# Substitution trials on an antibody Fv against a bacterial V-type ATPase F subunit

The starting design is an antibody Fv set against the F subunit of a bacterial vacuolar H+-transporting two-sector ATPase. All structures and effects here come from computation, not experiment.

Target: MDFYVIGDEHMVLGFGLVGIPGTIVSSGDQMLDEIKSVIEKNVKIIMVNERIADSVRDKIETMILKMDFPLVIEIPDRNGPLPDRKSLRELLKSSIGFSL

Starting design: VH: EVQLQESGPSLVKPSQTLSLTCSVTGDSLSGYAISWIRKFPGNKLEYMGYINFIGETGYHPSLKSRISITRDTSKNQYYLQLNSVTTEDTATYYCARGGLIYWGQGTSVTVSS VL: DIVLTQSPATLSVTPGDSVSLSCRASQSIDDFLHWYQQKSHESPRLLIKYASQSVSGIPSRFSGSGSGTDFTLSINSVETEDFGMYFCQQAIGELFTFGGGTKLEIK

Here is the predicted structure of the unmutated complex.
């Protein structure tokens, strides 16, 4: 699948239940390093935890400004692990709509 | 695999407009982020500007009055227009995508009387 | 406008030597610095991304280091196919900029 998750343990494990791979990080700097690594893996959408991304948001935006698609969307804590594909579809629609 | 190919005239007279096309093939995606870069005869590279995936542009300040980057997403073609060229615009022109990871082969343009 | 200064302008080496190329930024760009190789009649080729990260398909003799304003590209045991131009590029600004380049000559 063309999705990847970078966030806290709850987010990564929750998305893992629906088959989405991810990496657990604890800081914005760790998240940045992981995004740089994941970009090369031909992943289309990277979902990042909004709280952890906050300190590095400007750098993330700089990285994706010249990319083919929005490679990164932020997921608020209140939207944590999704139990089914319908909910995931709704979350992606609300997050991606302004980037596409 | 996605490929980029620049095309356009190899010779342009001073004061004319240089028009180049970057064709993107090998994928069904539309709305790429495309940058234009040129290399001068002395092996110096200049980032000219970009058009991002939603069509917003940014241009090098020294070119801003003369440059236009546009696109036709239905054809997956991206266009560079440089007005009022001089001999100092002689260069190899490249298009690139993916934050400059992927480059076209380049097209050589000479501005001469 | 972020200016990148590369040194030396030309570096002449014997195959098997190990060399270092320098890139200095006019302001901090964190690790948002890429290195490219350009051989005659070819398009630039990405060697190192984000100052020190490896790129798939690039020989391991190429490595990068640095952060902030001072960056180094190292080539361990230069091979004859390595000659050409080397450019650094900052990726933190809205408009990217390139260094002036270092020409690597093999004797």
């Amino acid at each position: 699948m063309d999705f990847y998750v970078i966030g806290d343990e709850h987010m990564v494990l929750g998305f893992g239940l629906v088959g989405i791979p991810g990496t657990i990080v604890s800081s914005g700097d760790q998240m940045l390093d992981e995004i740089k690594s994941v970009i090369e893996k031909n992943v289309k959408i990277i979902m990042v935890n909004e709280r952890i991304a906050d300190s590095v948001r400007d750098k993330i935006e700089t990285m994706i400004l010249k990319m083919d698609f929005p490679l990164v969307i932020e997921i608020p804590d209140r939207n944590g692990p999704l139990p089914d594909r319908k909910s995931l579809r709704e979350l992606l629609k609300s997050s991606i709509g302004f980037s596409l | 695999e996605v490929q980029l190919q620049e095309s356009g005239p190899s010779l342009v007279k001073p004061s004319q407009t240089l028009s180049l096309t970057c064709s993107v093939t090998g994928d069904s995606l539309s709305g790429y982020a495309i940058s234009w870069i040129r290399k001068f005869p002395g092996n110096k590279l200049e980032y000219m500007g970009y058009i991002n995936f939603i069509g917003e542009t940014g241009y090098h300040p020294s070119l801003k009055s003369r440059i236009s980057i546009t696109r036709d997403t239905s054809k997956n073609q991206y266009y560079l227009q440089l007005n009022s060229v001089t001999t100092e615009d002689t260069a190899t022109y490249y298009c690139a995508r993916g934050g400059l990871i992927y480059w076209g082969q380049g097209t050589s343009v000479t501005v001469s009387s | 406008d972020i200016v990148l200064t590369q040194s030396p302008a030309t570096l002449s080496v014997t195959p098997g030597d190990s060399v270092s190329l320098s890139c200095r930024a006019s302001q901090s760009i964190d690790d948002f610095l890429h290195w490219y190789q350009q051989k005659s009649h070819e398009s630039p080729r990405l060697l190192i991304k984000y100052a020190s990260q490896s790129v798939s398909g690039i020989p391991s003799r190429f490595s990068g280091s640095g952060s902030g304003t001072d960056f180094t590209l190292s080539i361990n045991s230069v091979e004859t196919e390595d000659f050409g131009m080397y450019f650094c590029q900052q990726a933190i600004g809205e408009l990217f900029t390139f260094g002036g380049g270092t020409k690597l000559e093999i004797k």

Numbering runs sequentially along each chain. Antibody residues carry a heavy-chain or light-chain label, and unlabelled residues are the target's.

The heavy chain meets a target loop running from K66 to F69, where heavy-chain R97 forms a salt bridge with D68. The light chain lies against the neighbouring helices, with light-chain D30, D31 and K49 pairing with K59, K36 and E40, respectively. Both chains touch K66.

## Trial 1

With light-chain Q to M at position 53 in place, the binder is predicted to outbind the starting design. The glutamine in CDR-L2 only grazes D33 and K36, whereas methionine packs against K36 and S37. Its flexible, nonpolar side chain plausibly covers this helix better. New contacts also form at E40, although light-chain D30 loses its salt bridge. The substitution is kept.

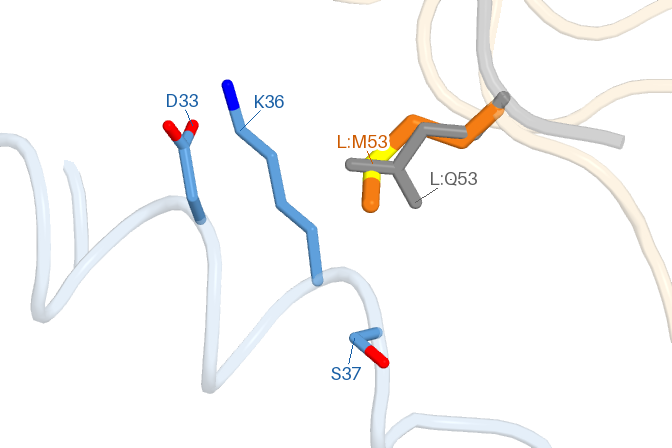
Light-chain Q to M at position 53 near D33, K36 and S37, with the old side chain gray, the new one orange and target residues blue. Only one of the repeated predictions is pictured each time, with dashes for its possible hydrogen bonds; the description keeps to bonds found in a majority of the models.

## Trial 2

Binding is evaluated for light-chain Y to Q at position 50, which is predicted to hurt it severely. This CDR-L2 tyrosine rests against K36 and M63, and the glutamine variant yields no reliable pose. Glutamine probably cannot replace the broad surface of the ring.

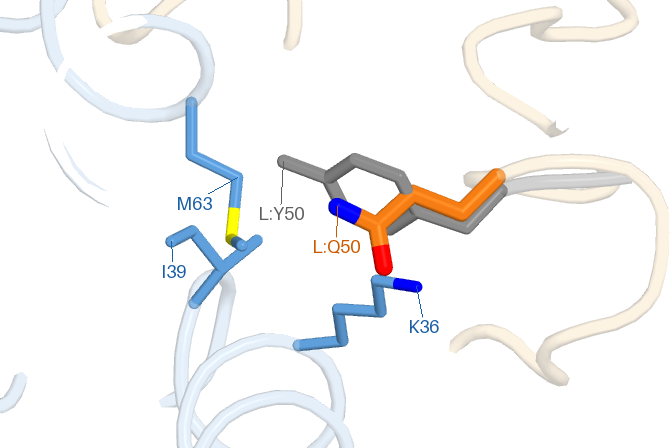
Light-chain Y to Q at position 50, overlaid on the earlier pose near K36, I39 and M63.

## Trial 3

In the presence of light-chain Y to R at position 50, predicted binding is greatly diminished. The complex cannot be modelled with confidence. Arginine removes the ring that lies on K36 and M63, and its positive charge may be unwelcome beside the lysine.

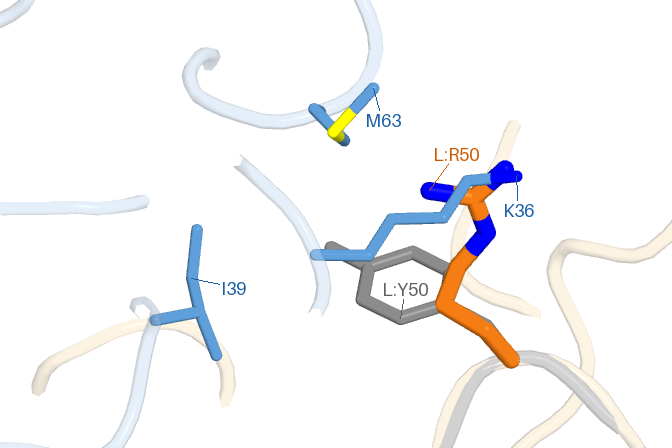
Light-chain Y to R at position 50, overlaid on the earlier pose near K36, I39 and M63.

## Trial 4

Against the best design so far, heavy-chain I to K at position 101 with light-chain Y to E at position 50 is predicted to make a far poorer binder. The isoleucine in CDR-H3 touches E40, and the tyrosine touches K36 and M63. Both new charges look complementary on paper, yet no dependable pose emerges. Losing the tyrosine could be enough, but the effects are not separated.

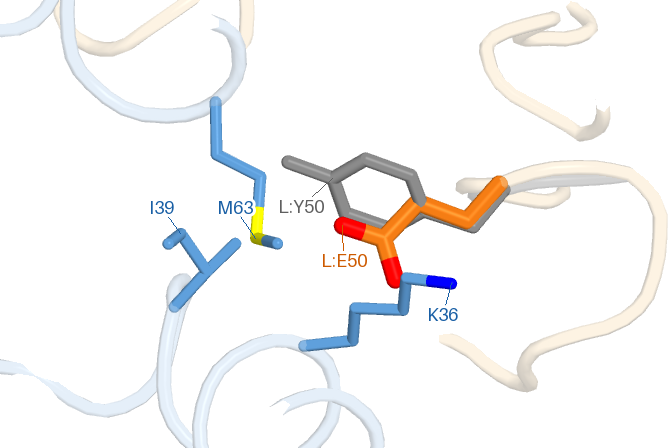
Light-chain Y to E at position 50, overlaid on the earlier pose near K36, I39 and M63.

## Trial 5

Per the model, heavy-chain R to M at position 97 probably impairs recognition of the target severely. The CDR-H3 arginine forms a salt bridge with D68, which neutral methionine cannot do. The variant's placement is uncertain, suggesting that this charge pair helps anchor the loop.

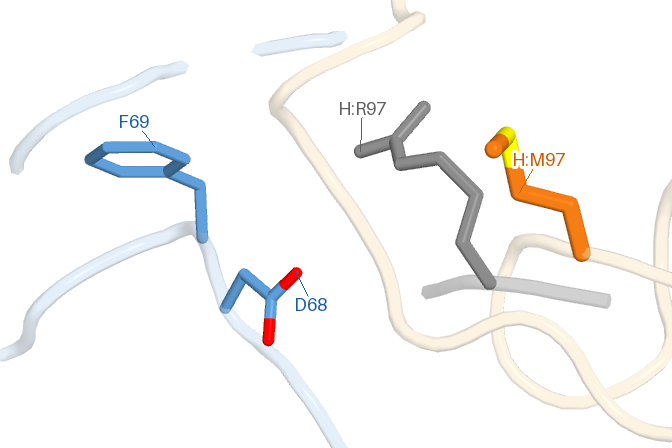
Heavy-chain R to M at position 97, with D68 and F69.

## Trial 6

With light-chain D to W at position 31 in place, the binder is predicted to fall far short of the best design so far. The CDR-L1 aspartate pairs with K36, while tryptophan gives no trustworthy pose. Lost charge, added bulk or both may be responsible.

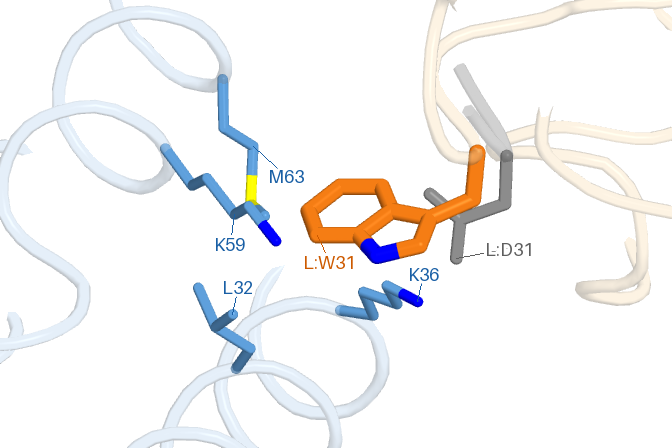
Light-chain D to W at position 31, with L32, K36, K59 and M63.

## Trial 7

Binding is evaluated for light-chain F to D at position 96, which is predicted to help it. The CDR-L3 phenylalanine packs against K66, whereas aspartate forms a salt bridge with it, so this lysine seems to prefer a countercharge here. The pose also shifts: light-chain D30 regains K59, heavy-chain Y50 reaches L65, and heavy-chain I101 leaves E40. The substitution is carried forward.

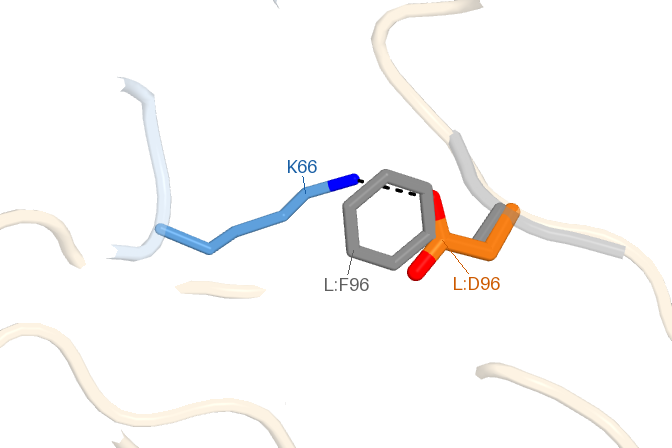
Light-chain F to D at position 96 beside K66, with the old binder overlaid on the new pose.

## Trial 8

In the presence of heavy-chain L to E at position 29 and light-chain D to F at position 31, predicted binding is diminished. The CDR-H1 leucine lies against D68 and F69, while glutamate instead pairs with K44. Phenylalanine touches L32, K36 and K59 but gives up the K36 salt bridge. Either exchange could be costly, though the second echoes the trouble with an aromatic residue in trial 6.

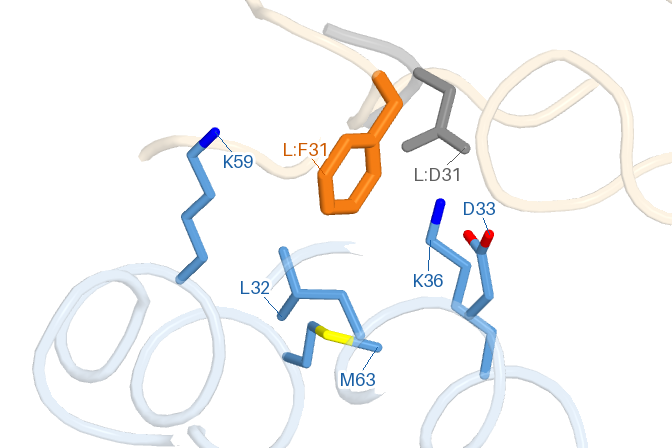
Light-chain D to F at position 31, with L32, D33, K36, K59 and M63.

## Trial 9

Against the best design so far, light-chain M to Q at position 53 with light-chain I to H at position 92 is predicted to give a much poorer binder. Restoring glutamine loses methionine's packing on K36 and E40. In CDR-L3, histidine only brushes T62, without isoleucine's backbone hydrogen bond. The result agrees with trial 1, but the blame cannot be divided.

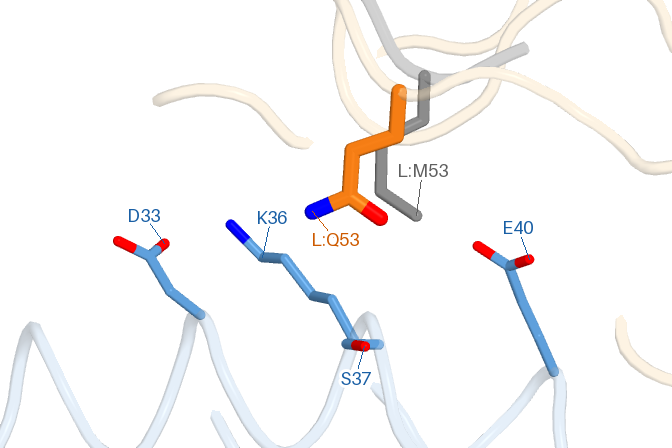
Light-chain M to Q at position 53, with D33, K36, S37 and E40.

## Trial 10

Per the model, heavy-chain F to K at position 53 probably enhances recognition of the target. The CDR-H2 phenylalanine rests on L71. Lysine preserves that contact, adds packing against D68 and hydrogen-bonds to the M67 backbone. A long chain with a polar tip seems to suit this junction of loop and strand, although heavy-chain L29 loses touch with F69. The substitution is kept.

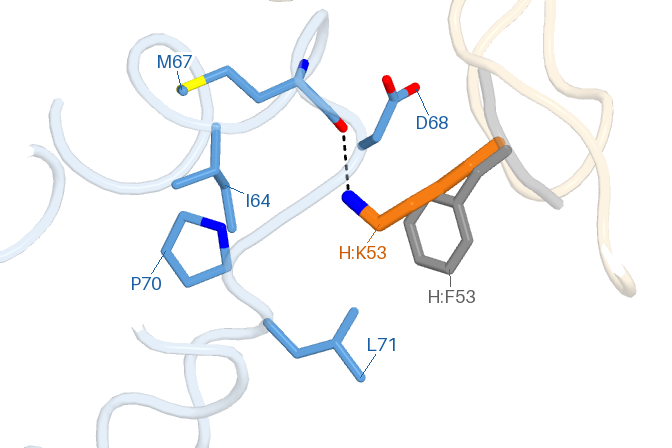
Heavy-chain F to K at position 53, with M67, D68, P70 and L71.

## Trial 11

With heavy-chain G to N at position 98 in place, the binder is predicted to roughly match the best design so far. The CDR-H3 glycine hardly reaches K66, while asparagine packs against D68 and hydrogen-bonds to its backbone. The added contacts bring no evident gain, for reasons that are unclear, and glycine stays.

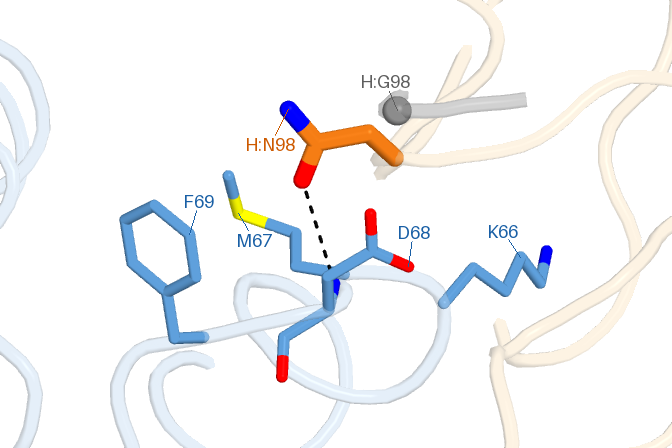
Heavy-chain G to N at position 98, with K66, M67, D68 and F69.

## Trial 12

Binding is evaluated for light-chain Y to L at position 50, which is predicted to hurt it badly. Leucine retains the contact with K36 but misses M63, and heavy-chain Y32 and A33 lose contacts with D68. Hydrophobicity alone seems insufficient; the ring's reach across both helices probably matters.

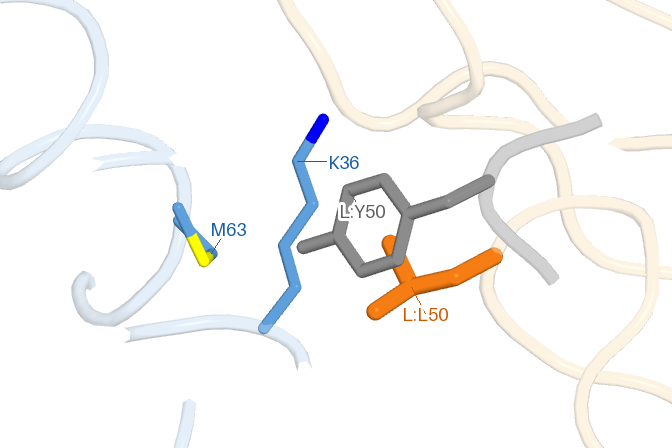
Light-chain Y to L at position 50, with K36 and M63.

## Trial 13

In the presence of light-chain Y to R at position 50, now on the updated design, predicted binding is sharply diminished. Arginine packs against K36, hydrogen-bonds to its backbone and forms a salt bridge with E40. However, the M63 contact disappears, and light-chain D30 switches from K59 to K36. The new polar contacts apparently cannot compensate for the tyrosine.

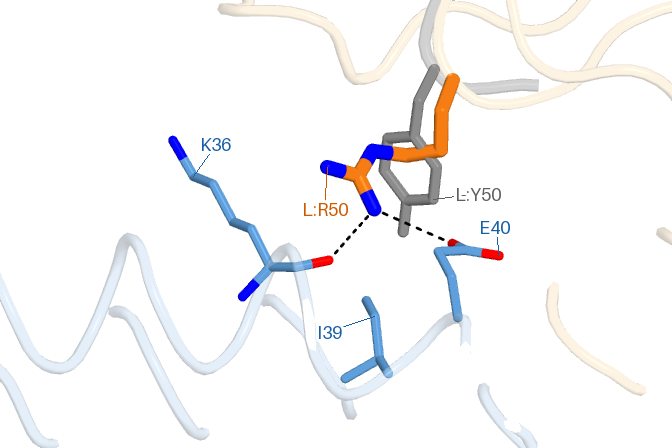
Light-chain Y to R at position 50 near K36, I39 and E40, with the old binder overlaid on the new pose.

## Trial 14

Against the best design so far, heavy-chain Y to H at position 32 with light-chain G to E at position 93 is predicted to make a better binder. In CDR-H1, histidine keeps tyrosine's packing against D68 and adds a hydrogen bond. In CDR-L3, glutamate, like glycine, scarcely meets T62 and K66, though neighbouring light-chain E94 now packs against L65. Either substitution could supply the gain, and both are carried forward.

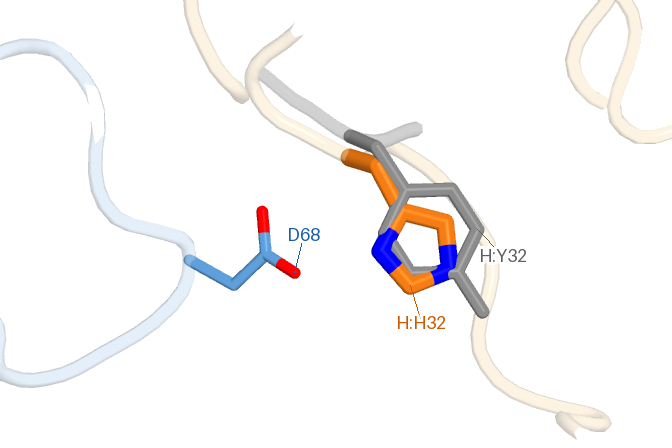
Heavy-chain Y to H at position 32, with D68.

## Trial 15

Per the model, heavy-chain L to I at position 29 with light-chain Y to D at position 50 probably impairs recognition severely. The leucine lies on F69 and the tyrosine on K36 and M63, but the variant has no credible pose. Earlier results make the lost ring the likelier cause, although isoleucine is not tested alone.

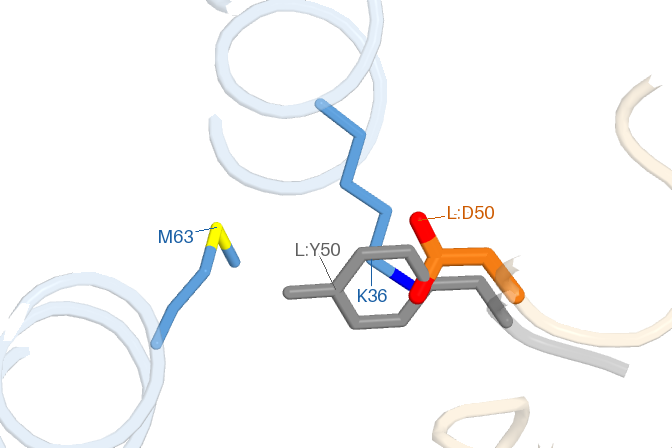
Light-chain Y to D at position 50, with K36 and M63.

## Trial 16

With heavy-chain G to A at position 99 and light-chain I to F at position 92 in place, the binder is predicted to perform about like the best design so far. Alanine preserves the CDR-H3 backbone hydrogen bond to K66, which needs no side chain. Phenylalanine, like isoleucine in this pose, only skims K59 and T62. Neither is adopted.

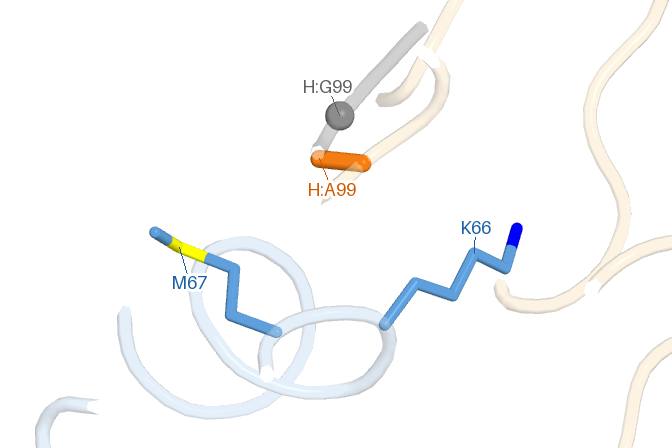
Heavy-chain G to A at position 99, with K66 and M67.

## Trial 17

Binding is evaluated for heavy-chain G to N at position 98 with light-chain L to I at position 95, a pair predicted neither to help nor to hurt. Asparagine, like glycine, only grazes the target loop here. In CDR-L3, both leucine and isoleucine sit at the fringe of K66. Such marginal contacts fit the flat result, and neither substitution is kept.

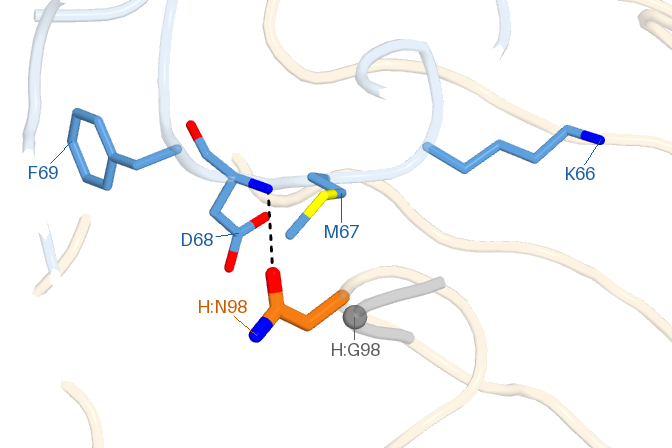
Heavy-chain G to N at position 98, with K66, M67, D68 and F69.

## Trial 18

In the presence of heavy-chain K to I at position 53 and light-chain M to R at position 53, predicted binding is essentially unaffected. Isoleucine touches D68 but loses lysine's L71 contact and its hydrogen bond, by now to the D68 backbone. Arginine keeps methionine's packing on K36 and adds hydrogen bonds to S37 and the D33 backbone. A loss and a gain may cancel. Neither is adopted.

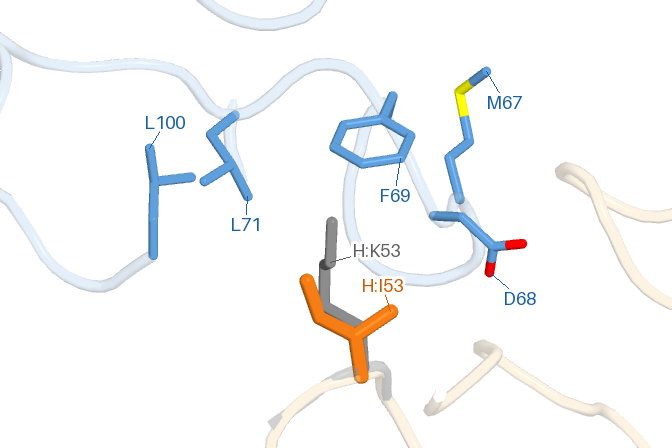
Heavy-chain K to I at position 53, with M67, D68, F69 and L71.

## The resulting design

The best design overall comes from trial 14, with a confidently modelled interface and far better predicted binding than the start. It carries heavy-chain Y to H at position 32 and F to K at position 53, plus light-chain Q to M at position 53, G to E at position 93 and F to D at position 96.

Final design: VH: EVQLQESGPSLVKPSQTLSLTCSVTGDSLSGHAISWIRKFPGNKLEYMGYINKIGETGYHPSLKSRISITRDTSKNQYYLQLNSVTTEDTATYYCARGGLIYWGQGTSVTVSS VL: DIVLTQSPATLSVTPGDSVSLSCRASQSIDDFLHWYQQKSHESPRLLIKYASMSVSGIPSRFSGSGSGTDFTLSINSVETEDFGMYFCQQAIEELDTFGGGTKLEIK

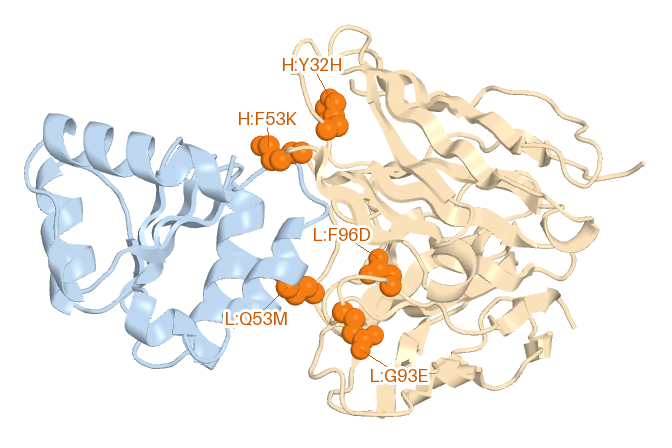
The whole final complex, with the target pale blue, the binder pale orange and side chains that differ from the start as orange spheres.

## What this target wants

On the helices, the predictions favor tyrosine at light-chain position 50, spanning K36 and M63, and a long side chain such as methionine at light-chain position 53 to cover K36. They also favor retaining light-chain D31 opposite that lysine.

At the loop, they favor complementary charges: light-chain D96 for K66 and heavy-chain R97 for D68. Hydrogen-bond donors near D68 also seem useful, namely heavy-chain K53 and possibly heavy-chain H32, whose gain is not separated from that of light-chain E93.

The predictions argue against polar, charged or aliphatic replacements for light-chain Y50, aromatic bulk at light-chain position 31, and removing the charge of heavy-chain R97. Extra contacts elsewhere do not necessarily improve predicted binding, especially when they come at the expense of these anchors.